The target is a bacterial type II toxin-antitoxin system PemK/MazF family toxin.

Target sequence: MKRGDLVTIALQGDFGKPRPALVIQSDFFDAHPSVTVLPVTSDLRDTPLFRVTVEPTATNALRKPSQVMVDKAMTIAREKVGDTFGCLGSDSMLEIERCLAVFLGIAK

Starting minibinder sequence: SRELSEEELEDLYDLFEDLQFSDLPPERAYDAELERAARRFGLSEADIEAALREHLPALYAFQQRRMAEARRARQ

Modelled complex:
Amino acid sequence: MKRGDLVTIALQGDFGKPRPALVIQSDFFDAHPSVTVLPVTSDLRDTPLFRVTVEPTATNALRKPSQVMVDKAMTIAREKVGDTFGCLGSDSMLEIERCLAVFLGIAK
Amino acid sequence: SRELSEEELEDLYDLFEDLQFSDLPPERAYDAELERAARRFGLSEADIEAALREHLPALYAFQQRRMAEARRARQ
Repeated sequence: MKRGDLVTIALQGDFGKPRPALVIQSDFFDAHPSVTVLPVTSDLRDTPLFRVTVEPTATNALRKPSQVMVDKAMTIAREKVGDTFGCLGSDSMLEIERCLAVFLGIAK
Repeated sequence: SRELSEEELEDLYDLFEDLQFSDLPPERAYDAELERAARRFGLSEADIEAALREHLPALYAFQQRRMAEARRARQ
């Protein structure tokens, strides 16, 4: 898996179903035992701060318009990361990276 | 109440799973999501809650626990 990949993740097991997430961890740390991701949802909100809307493409394999939750970064064990099913394009990644830099206070 | 399709149940799952990322207090987030789901699917809030209990019981139980914990924290 690489930065910019869309993967399934297993959260608390009571729900049972994996959910989509975006890998934002640098490829330099691809052997690290944990993975930092942003949750992805198809529950679109009209006025959410720090949500980036992504439209379906053949490359990202999303079925519906979705939003990346830039303010909800989470770090999970690598074994909780499932299959890669797609990846975001460079334009979407640039927008997400800009929002993330602002949210984390590292934008210049 | 009408039966929800598989796609509608998947949408309902996504709506209520996302509550764990809400910035609202758990009870307010849950009530607002019931209202949104009812409007989206053309059902009553009671019918949405019944669908959660019947078709998505683990998710329903998780949300009930979140709300119960929030109530205890206020006491």

All structures and outcomes described here are computed, so each comparison reflects a prediction about the interface and not a measured affinity.

## Trial 1: D18S and F21L

Two mutations are made in helix 1 of the binder. D18 forms a salt bridge with target R19 and a hydrogen bond to T41, while F21 lies against target P39, M69, K72 and M74. Together, D18S and F21L are predicted to be severely damaging. No reliable binding pose emerges, and the cost cannot be divided between the lost charge and the lost ring.

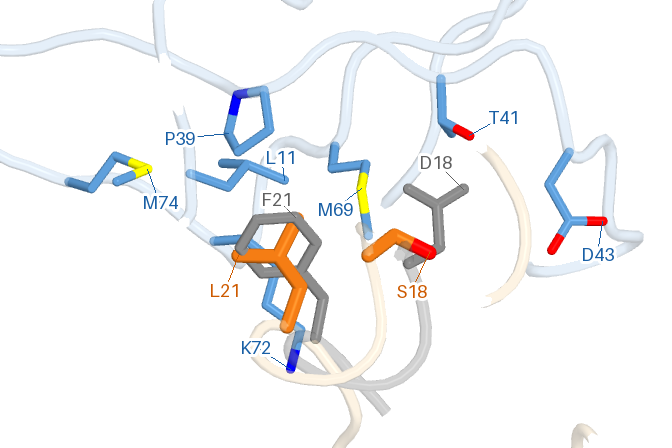
D18S and F21L, with old side chains in gray, new ones in orange, and target L11, P39, T41, D43, M69, K72 and M74 in blue. Throughout, dashed lines are the polar contacts of just the one model drawn; only those that persist from model to model count as bonds in the text.

## Trial 2: F21S

F21S alone replaces the ring that contacts target P39, M69, K72 and M74 with a small hydroxyl-bearing side chain. The variant scores far below the starting design and cannot be placed on the target with confidence. Serine is probably too small and polar to cover this largely nonpolar surface.

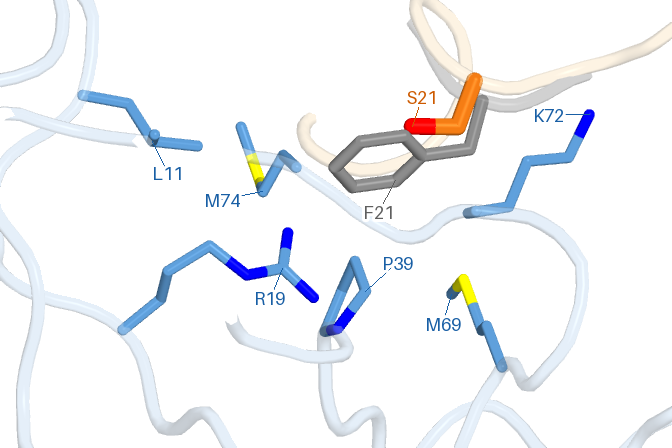
F21S, overlaid on the earlier design's pose, with target L11, R19, P39, M69, K72 and M74.

## Trial 3: E17D

Binder E17 forms a salt bridge with target R19, and E17D shortens it by a methylene group without altering its charge. Predicted binding is improved, and this variant becomes the current lead. D17 retains the salt bridge and adds a hydrogen bond to target Q12, suggesting that the shorter side chain holds its carboxylate where it can serve both partners.

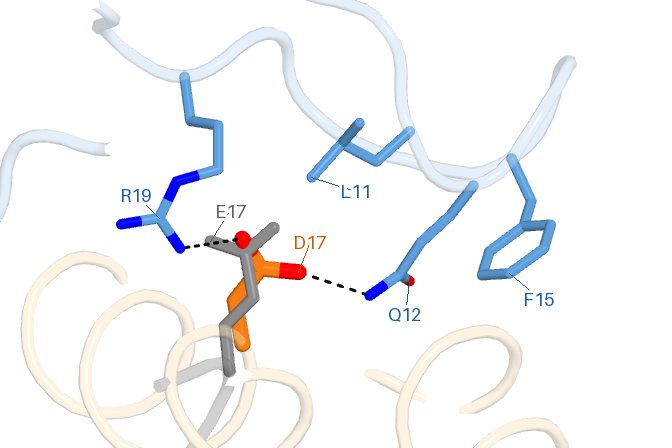
E17D with target L11, Q12, F15 and R19.

## Trial 4: D18H

D18H substitutes an imidazole for the carboxylate that engages target R19 and T41 and lies near the like-charged D43. Predicted binding is much weaker than that of the current lead, with no dependable pose. Any relief of charge repulsion seems to be outweighed by losing the salt bridge or accommodating a bulkier group.

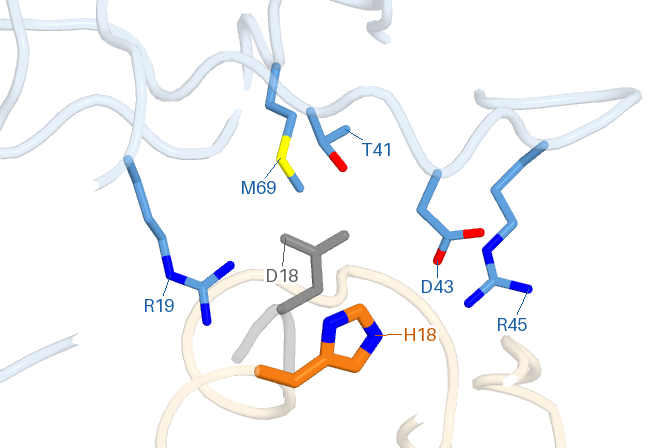
D18H with target R19, T41, D43, R45 and M69.

## Trial 5: L15K

Binder L15, in helix 1, rests against target D43, and L15K brings a positive charge next to that acid. The mutation is predicted to be deleterious. K15 still touches D43 but forms no salt bridge, and the bridges from binder D11 to target K64 and from binder R36 to target D43 disappear. The added charge may disturb the surrounding ion pairs.

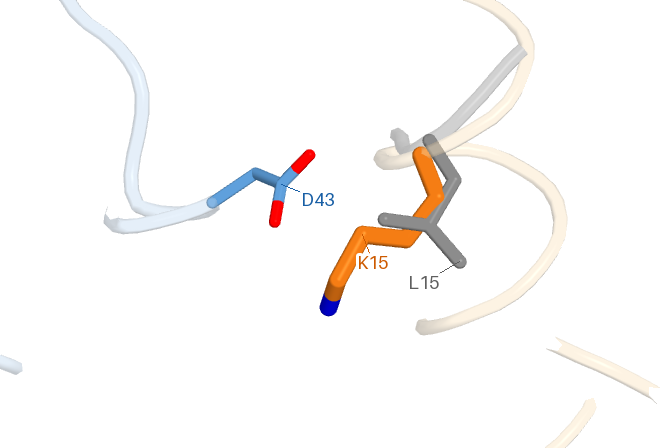
L15K beside target D43.

## Trial 6: D17E and F21D

D17E restores the longer acid at the position contacting target Q12 and R19. F21D puts a carboxylate in place of the ring, which in the current lead touches target L11, R19, P39, M69, K72 and M74. Predicted binding is sharply reduced, and the binder's placement becomes uncertain. Burying a charge among nonpolar groups is plausibly costly, although its effect is not separated from that of the reversion.

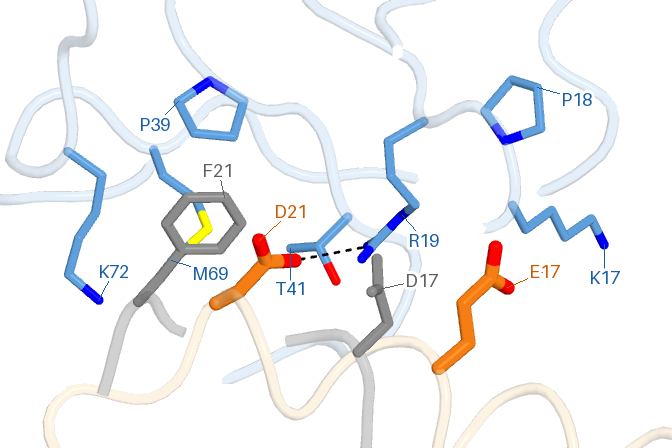
D17E and F21D with target K17, P18, R19, P39, T41, M69 and K72.

## Trial 7: D17P

D17P introduces proline into helix 1, replacing the aspartate that bonds with target Q12 and R19. The variant falls far below the current lead and yields no trustworthy model of the complex. Proline can make neither side-chain interaction and, lacking a backbone amide hydrogen, may also distort the helix.

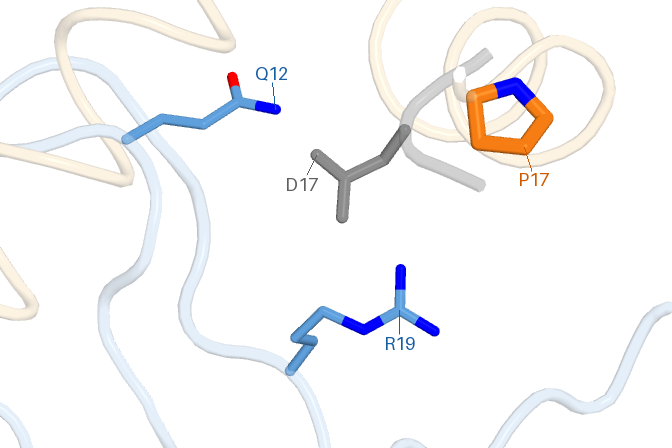
D17P, overlaid on the earlier design's pose, with target Q12 and R19.

## Trial 8: L59G

Binder L59, in helix 4, only grazes target F15, and L59G removes its side chain. Predicted binding is weaker. G59 has no persistent contact with the target, and binder F62 loses its packing against target Q12, although binder D14 gains a salt bridge to target K64. Because the original contact is so light, the cost may arise indirectly, from glycine loosening helix 4.

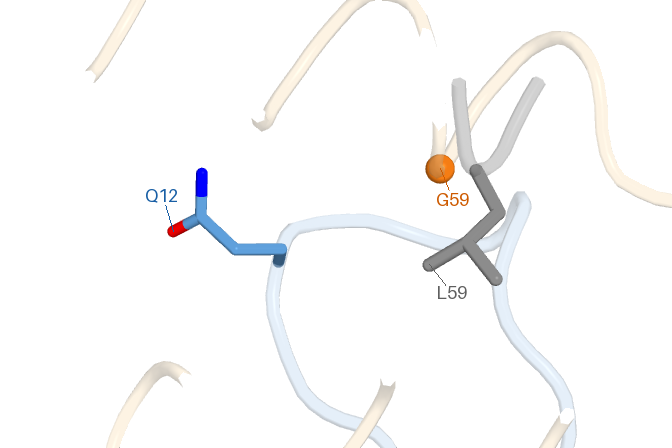
L59G with target Q12.

## Trial 9: Y13E and R36S

Binder Y13, in helix 1, lies along target K17 and hydrogen bonds to its backbone, while binder R36, in helix 2, pairs with target D43 near R45. The combination of Y13E and R36S is predicted to be highly deleterious. E13 keeps contact with K17 and forms a salt bridge to it, but the backbone hydrogen bond is lost, S36 makes no lasting contact, and binder D17 loses its bridge to target R19. The new ion pair apparently cannot compensate, though neither mutation can be singled out.

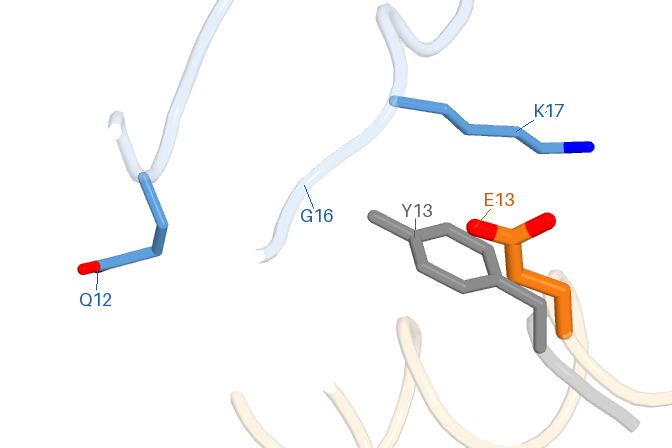
Y13E with target Q12, G16 and K17.

## Trial 10: D14Y

D14Y exchanges a helix 1 aspartate, salt-bridged to target K17, for a large aromatic residue. The mutation is predicted to be neutral and is not carried forward. Y14 packs against K17 and hydrogen bonds to the backbone of target P18, while binder R40 comes near the like-charged target K64. These gains and losses appear to balance.

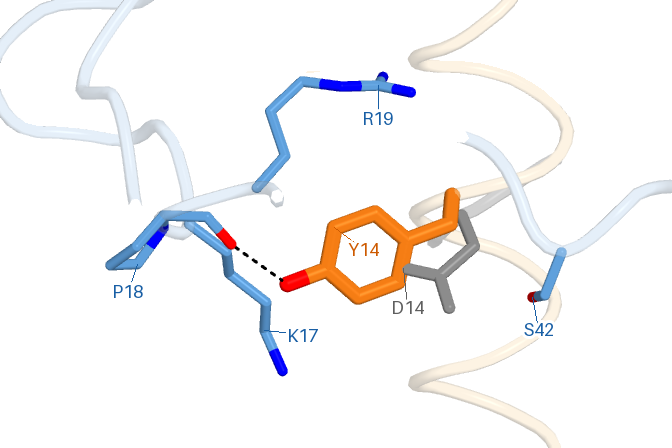
D14Y with target K17, P18, R19 and S42.

## Trial 11: D18V

D18V places a branched hydrocarbon where aspartate bonds with target R19 and T41. Predicted binding is greatly reduced. V18 packs against target T41, D43 and M69, and binder E10, Y13 and D14 gain contacts with target R63, G16 and S42, respectively. These additions seem a poor substitute for the salt bridge and hydrogen bond of D18.

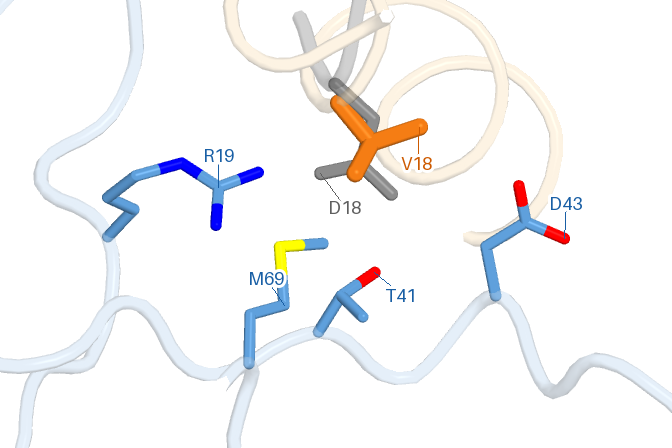
D18V with target R19, T41, D43 and M69.

## Trial 12: D17E and R36K

Both mutations conserve charge: D17E lengthens the acid contacting target Q12 and R19, and R36K alters the base paired with target D43. The variant scores far below the current lead. Both residues keep their salt bridges, but the hydrogen bond to Q12 is lost, as is the bridge from binder E33 to target R45. Binder D14 gains a bridge to target K64. The drop exceeds the difference between glutamate and aspartate in trial 3, so R36K may contribute, but it is not tested alone.

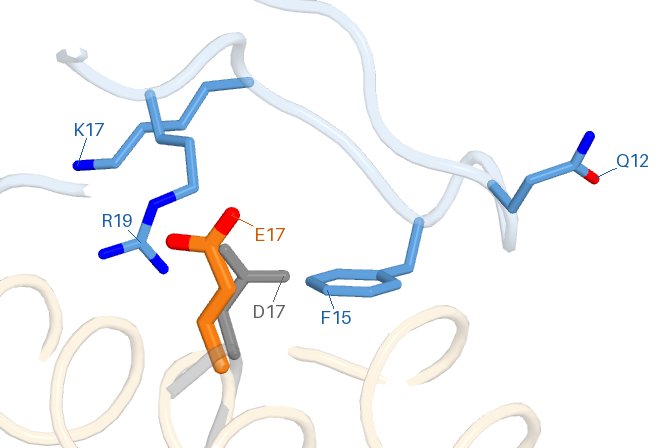
D17E with target Q12, F15, K17 and R19.

## Trial 13: F21N

F21N sets a neutral amide in the site that the ring occupies among target L11, R19, P39, M69, K72 and M74. The mutation is predicted to be very damaging, and no convincing pose is found. As with serine, the likely explanation is that a small polar group cannot replace a broad hydrophobic surface.

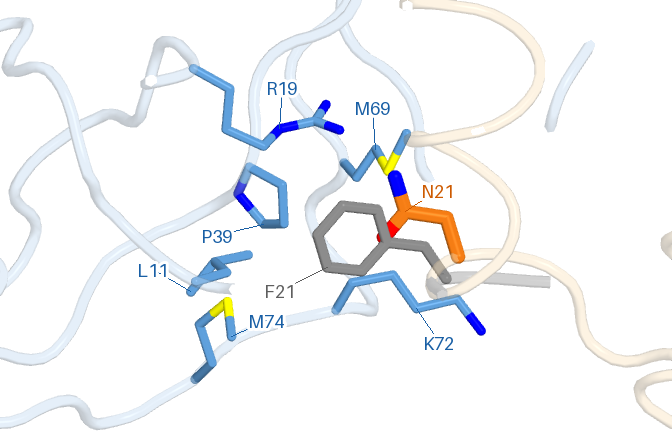
F21N, overlaid on the earlier design's pose, with target L11, R19, P39, M69, K72 and M74.

## Trial 14: A58D

Binder A58, in helix 4, touches target F15, and A58D gives it a negative charge. Predicted binding is essentially unchanged, and the current lead is retained. D58 still contacts F15, perhaps because the position is exposed enough for the carboxylate to remain in water.

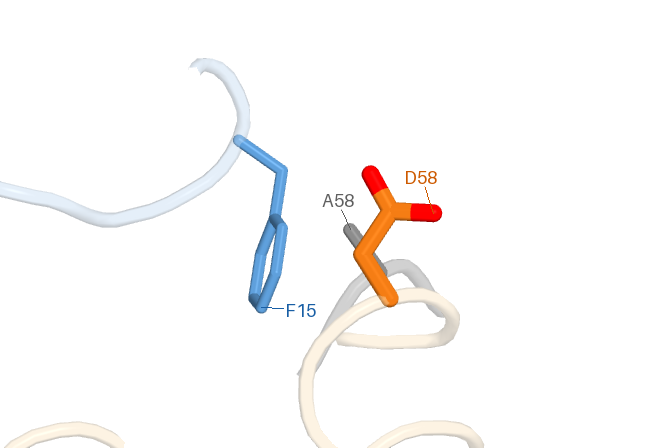
A58D beside target F15.

## Trial 15: E10D and D14E

Two acids in helix 1 exchange lengths. E10D shortens a residue in marginal contact with target K17, and D14E extends one that forms a salt bridge with it. The pair is predicted to be advantageous and joins E17D in the current lead. D10 takes over the bridge to K17, while E14 packs against target T41 and S42 and hydrogen bonds to the S42 side chain and the backbone of S42 and D43. This division of roles plausibly explains the gain, which cannot be assigned to either mutation alone.

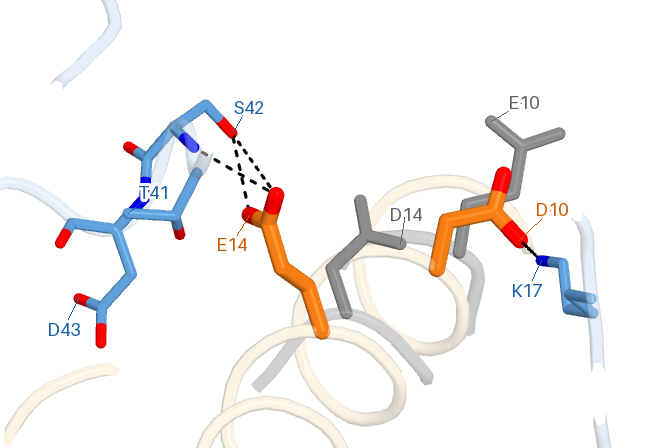
E10D and D14E with target K17, T41, S42 and D43.

## Trial 16: L15M

L15M replaces the leucine lying against target D43 with an unbranched, sulfur-containing side chain. Predicted binding is stronger, and the mutation is added to the current lead. M15 touches the same residue, so the contacts do not explain the gain. Methionine may simply fit more readily, offering flexibility without the charge of lysine.

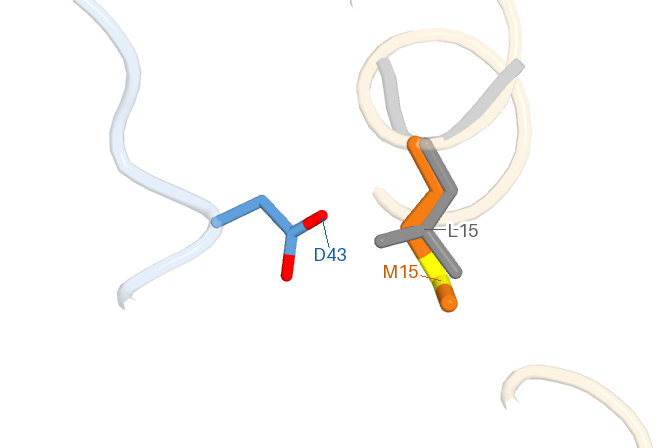
L15M beside target D43.

## Trial 17: D18E and F21H

D18E extends the acid that engages target R19 and T41, and F21H puts a smaller, more polar ring in the site around target P39, M69 and M74. Predicted binding is far weaker, and the complex has no well-defined pose. Retaining a negative charge and an aromatic ring appears insufficient, although either mutation could account for most of the loss.

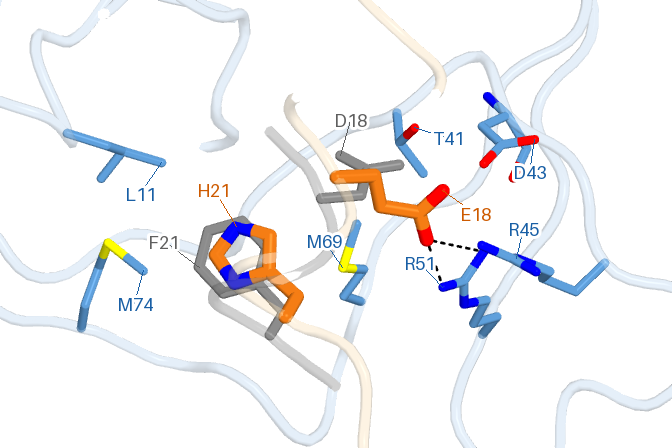
D18E and F21H with target L11, T41, D43, R45, R51, M69 and M74.

## Trial 18: D23N

Binder D23, in the loop after helix 1, pairs with target K72 but also lies near the acidic D71. D23N removes its charge. The mutation is predicted to be tolerated, with no clear gain, and is not adopted. N23 hydrogen bonds to K72, so the lost salt bridge may be offset by this bond and by reduced repulsion from D71.

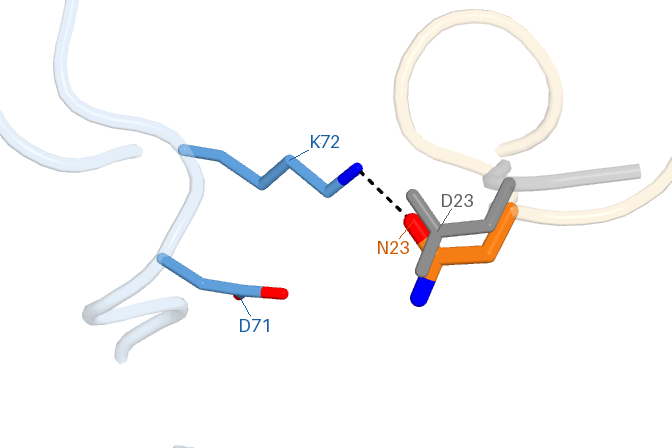
D23N with target D71 and K72.

## Trial 19: D17H

D17H replaces the carboxylate linking target Q12 and R19 with an imidazole. The variant scores below the current lead. H17 packs against target L11, D14 and R19 and hydrogen bonds to R19 and the G13 backbone. Binder Y13 switches its hydrogen bond from the backbone of target K17 to that of target D14, binder E14 pairs with target R19, and binder L59 meets target F15. However, binder F21 loses contact with target R19 and M74, suggesting that histidine unsettles the neighboring packing as well as giving up a salt bridge.

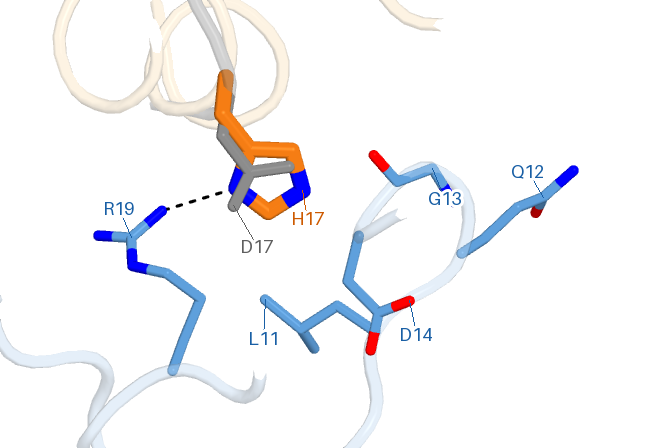
D17H with target L11, Q12, G13, D14 and R19.

## The final design and the target's preferences

The best design overall is the lead from trial 16, which carries E10D, D14E, L15M and E17D. It scores far above the starting design, and its interface is predicted with confidence.

Final sequence: SRELSEEELDDLYEMFDDLQFSDLPPERAYDAELERAARRFGLSEADIEAALREHLPALYAFQQRRMAEARRARQ

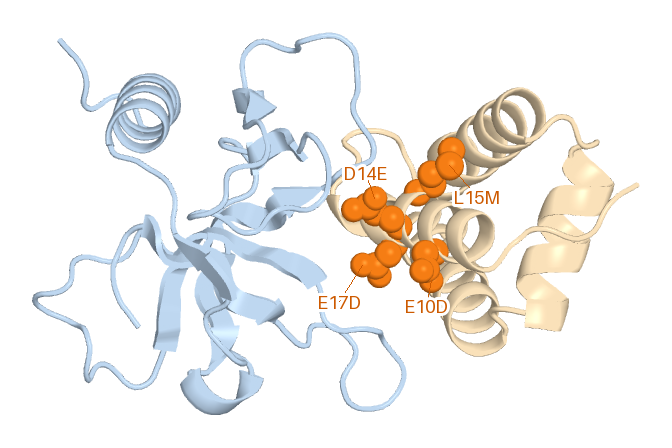
The whole final complex, with the target in pale blue, the binder in pale orange and the side chains that differ from the start as orange spheres.

The predictions favor a binder whose first helix presents a hydrophobic anchor beside precisely placed acids. The anchor is F21, which covers target L11, R19, P39, M69, K72 and M74. Binder position 18 favors aspartate for target R19 and T41, and every variant altering either position is predicted to bind far more weakly. Side-chain length matters alongside charge: aspartate is preferred at binder position 17, reaching target Q12 and R19, and D10 with E14 engages both target K17 and the segment from T41 to D43. Methionine is the best residue tried at binder position 15. Binder Y13 against target K17, and E33, R36 and R40 opposite target R45 and D43, complete much of the modelled interface, though their individual contributions are not isolated.

The predictions disfavor small polar residues at binder position 21, loss of the acid at 17 or 18, lysine at 15 and glycine at 59. There is more latitude for tyrosine at 14, asparagine at 23 and aspartate at 58. Additional contacts appear useful only when the interactions of binder D17, D18 and F21 remain intact.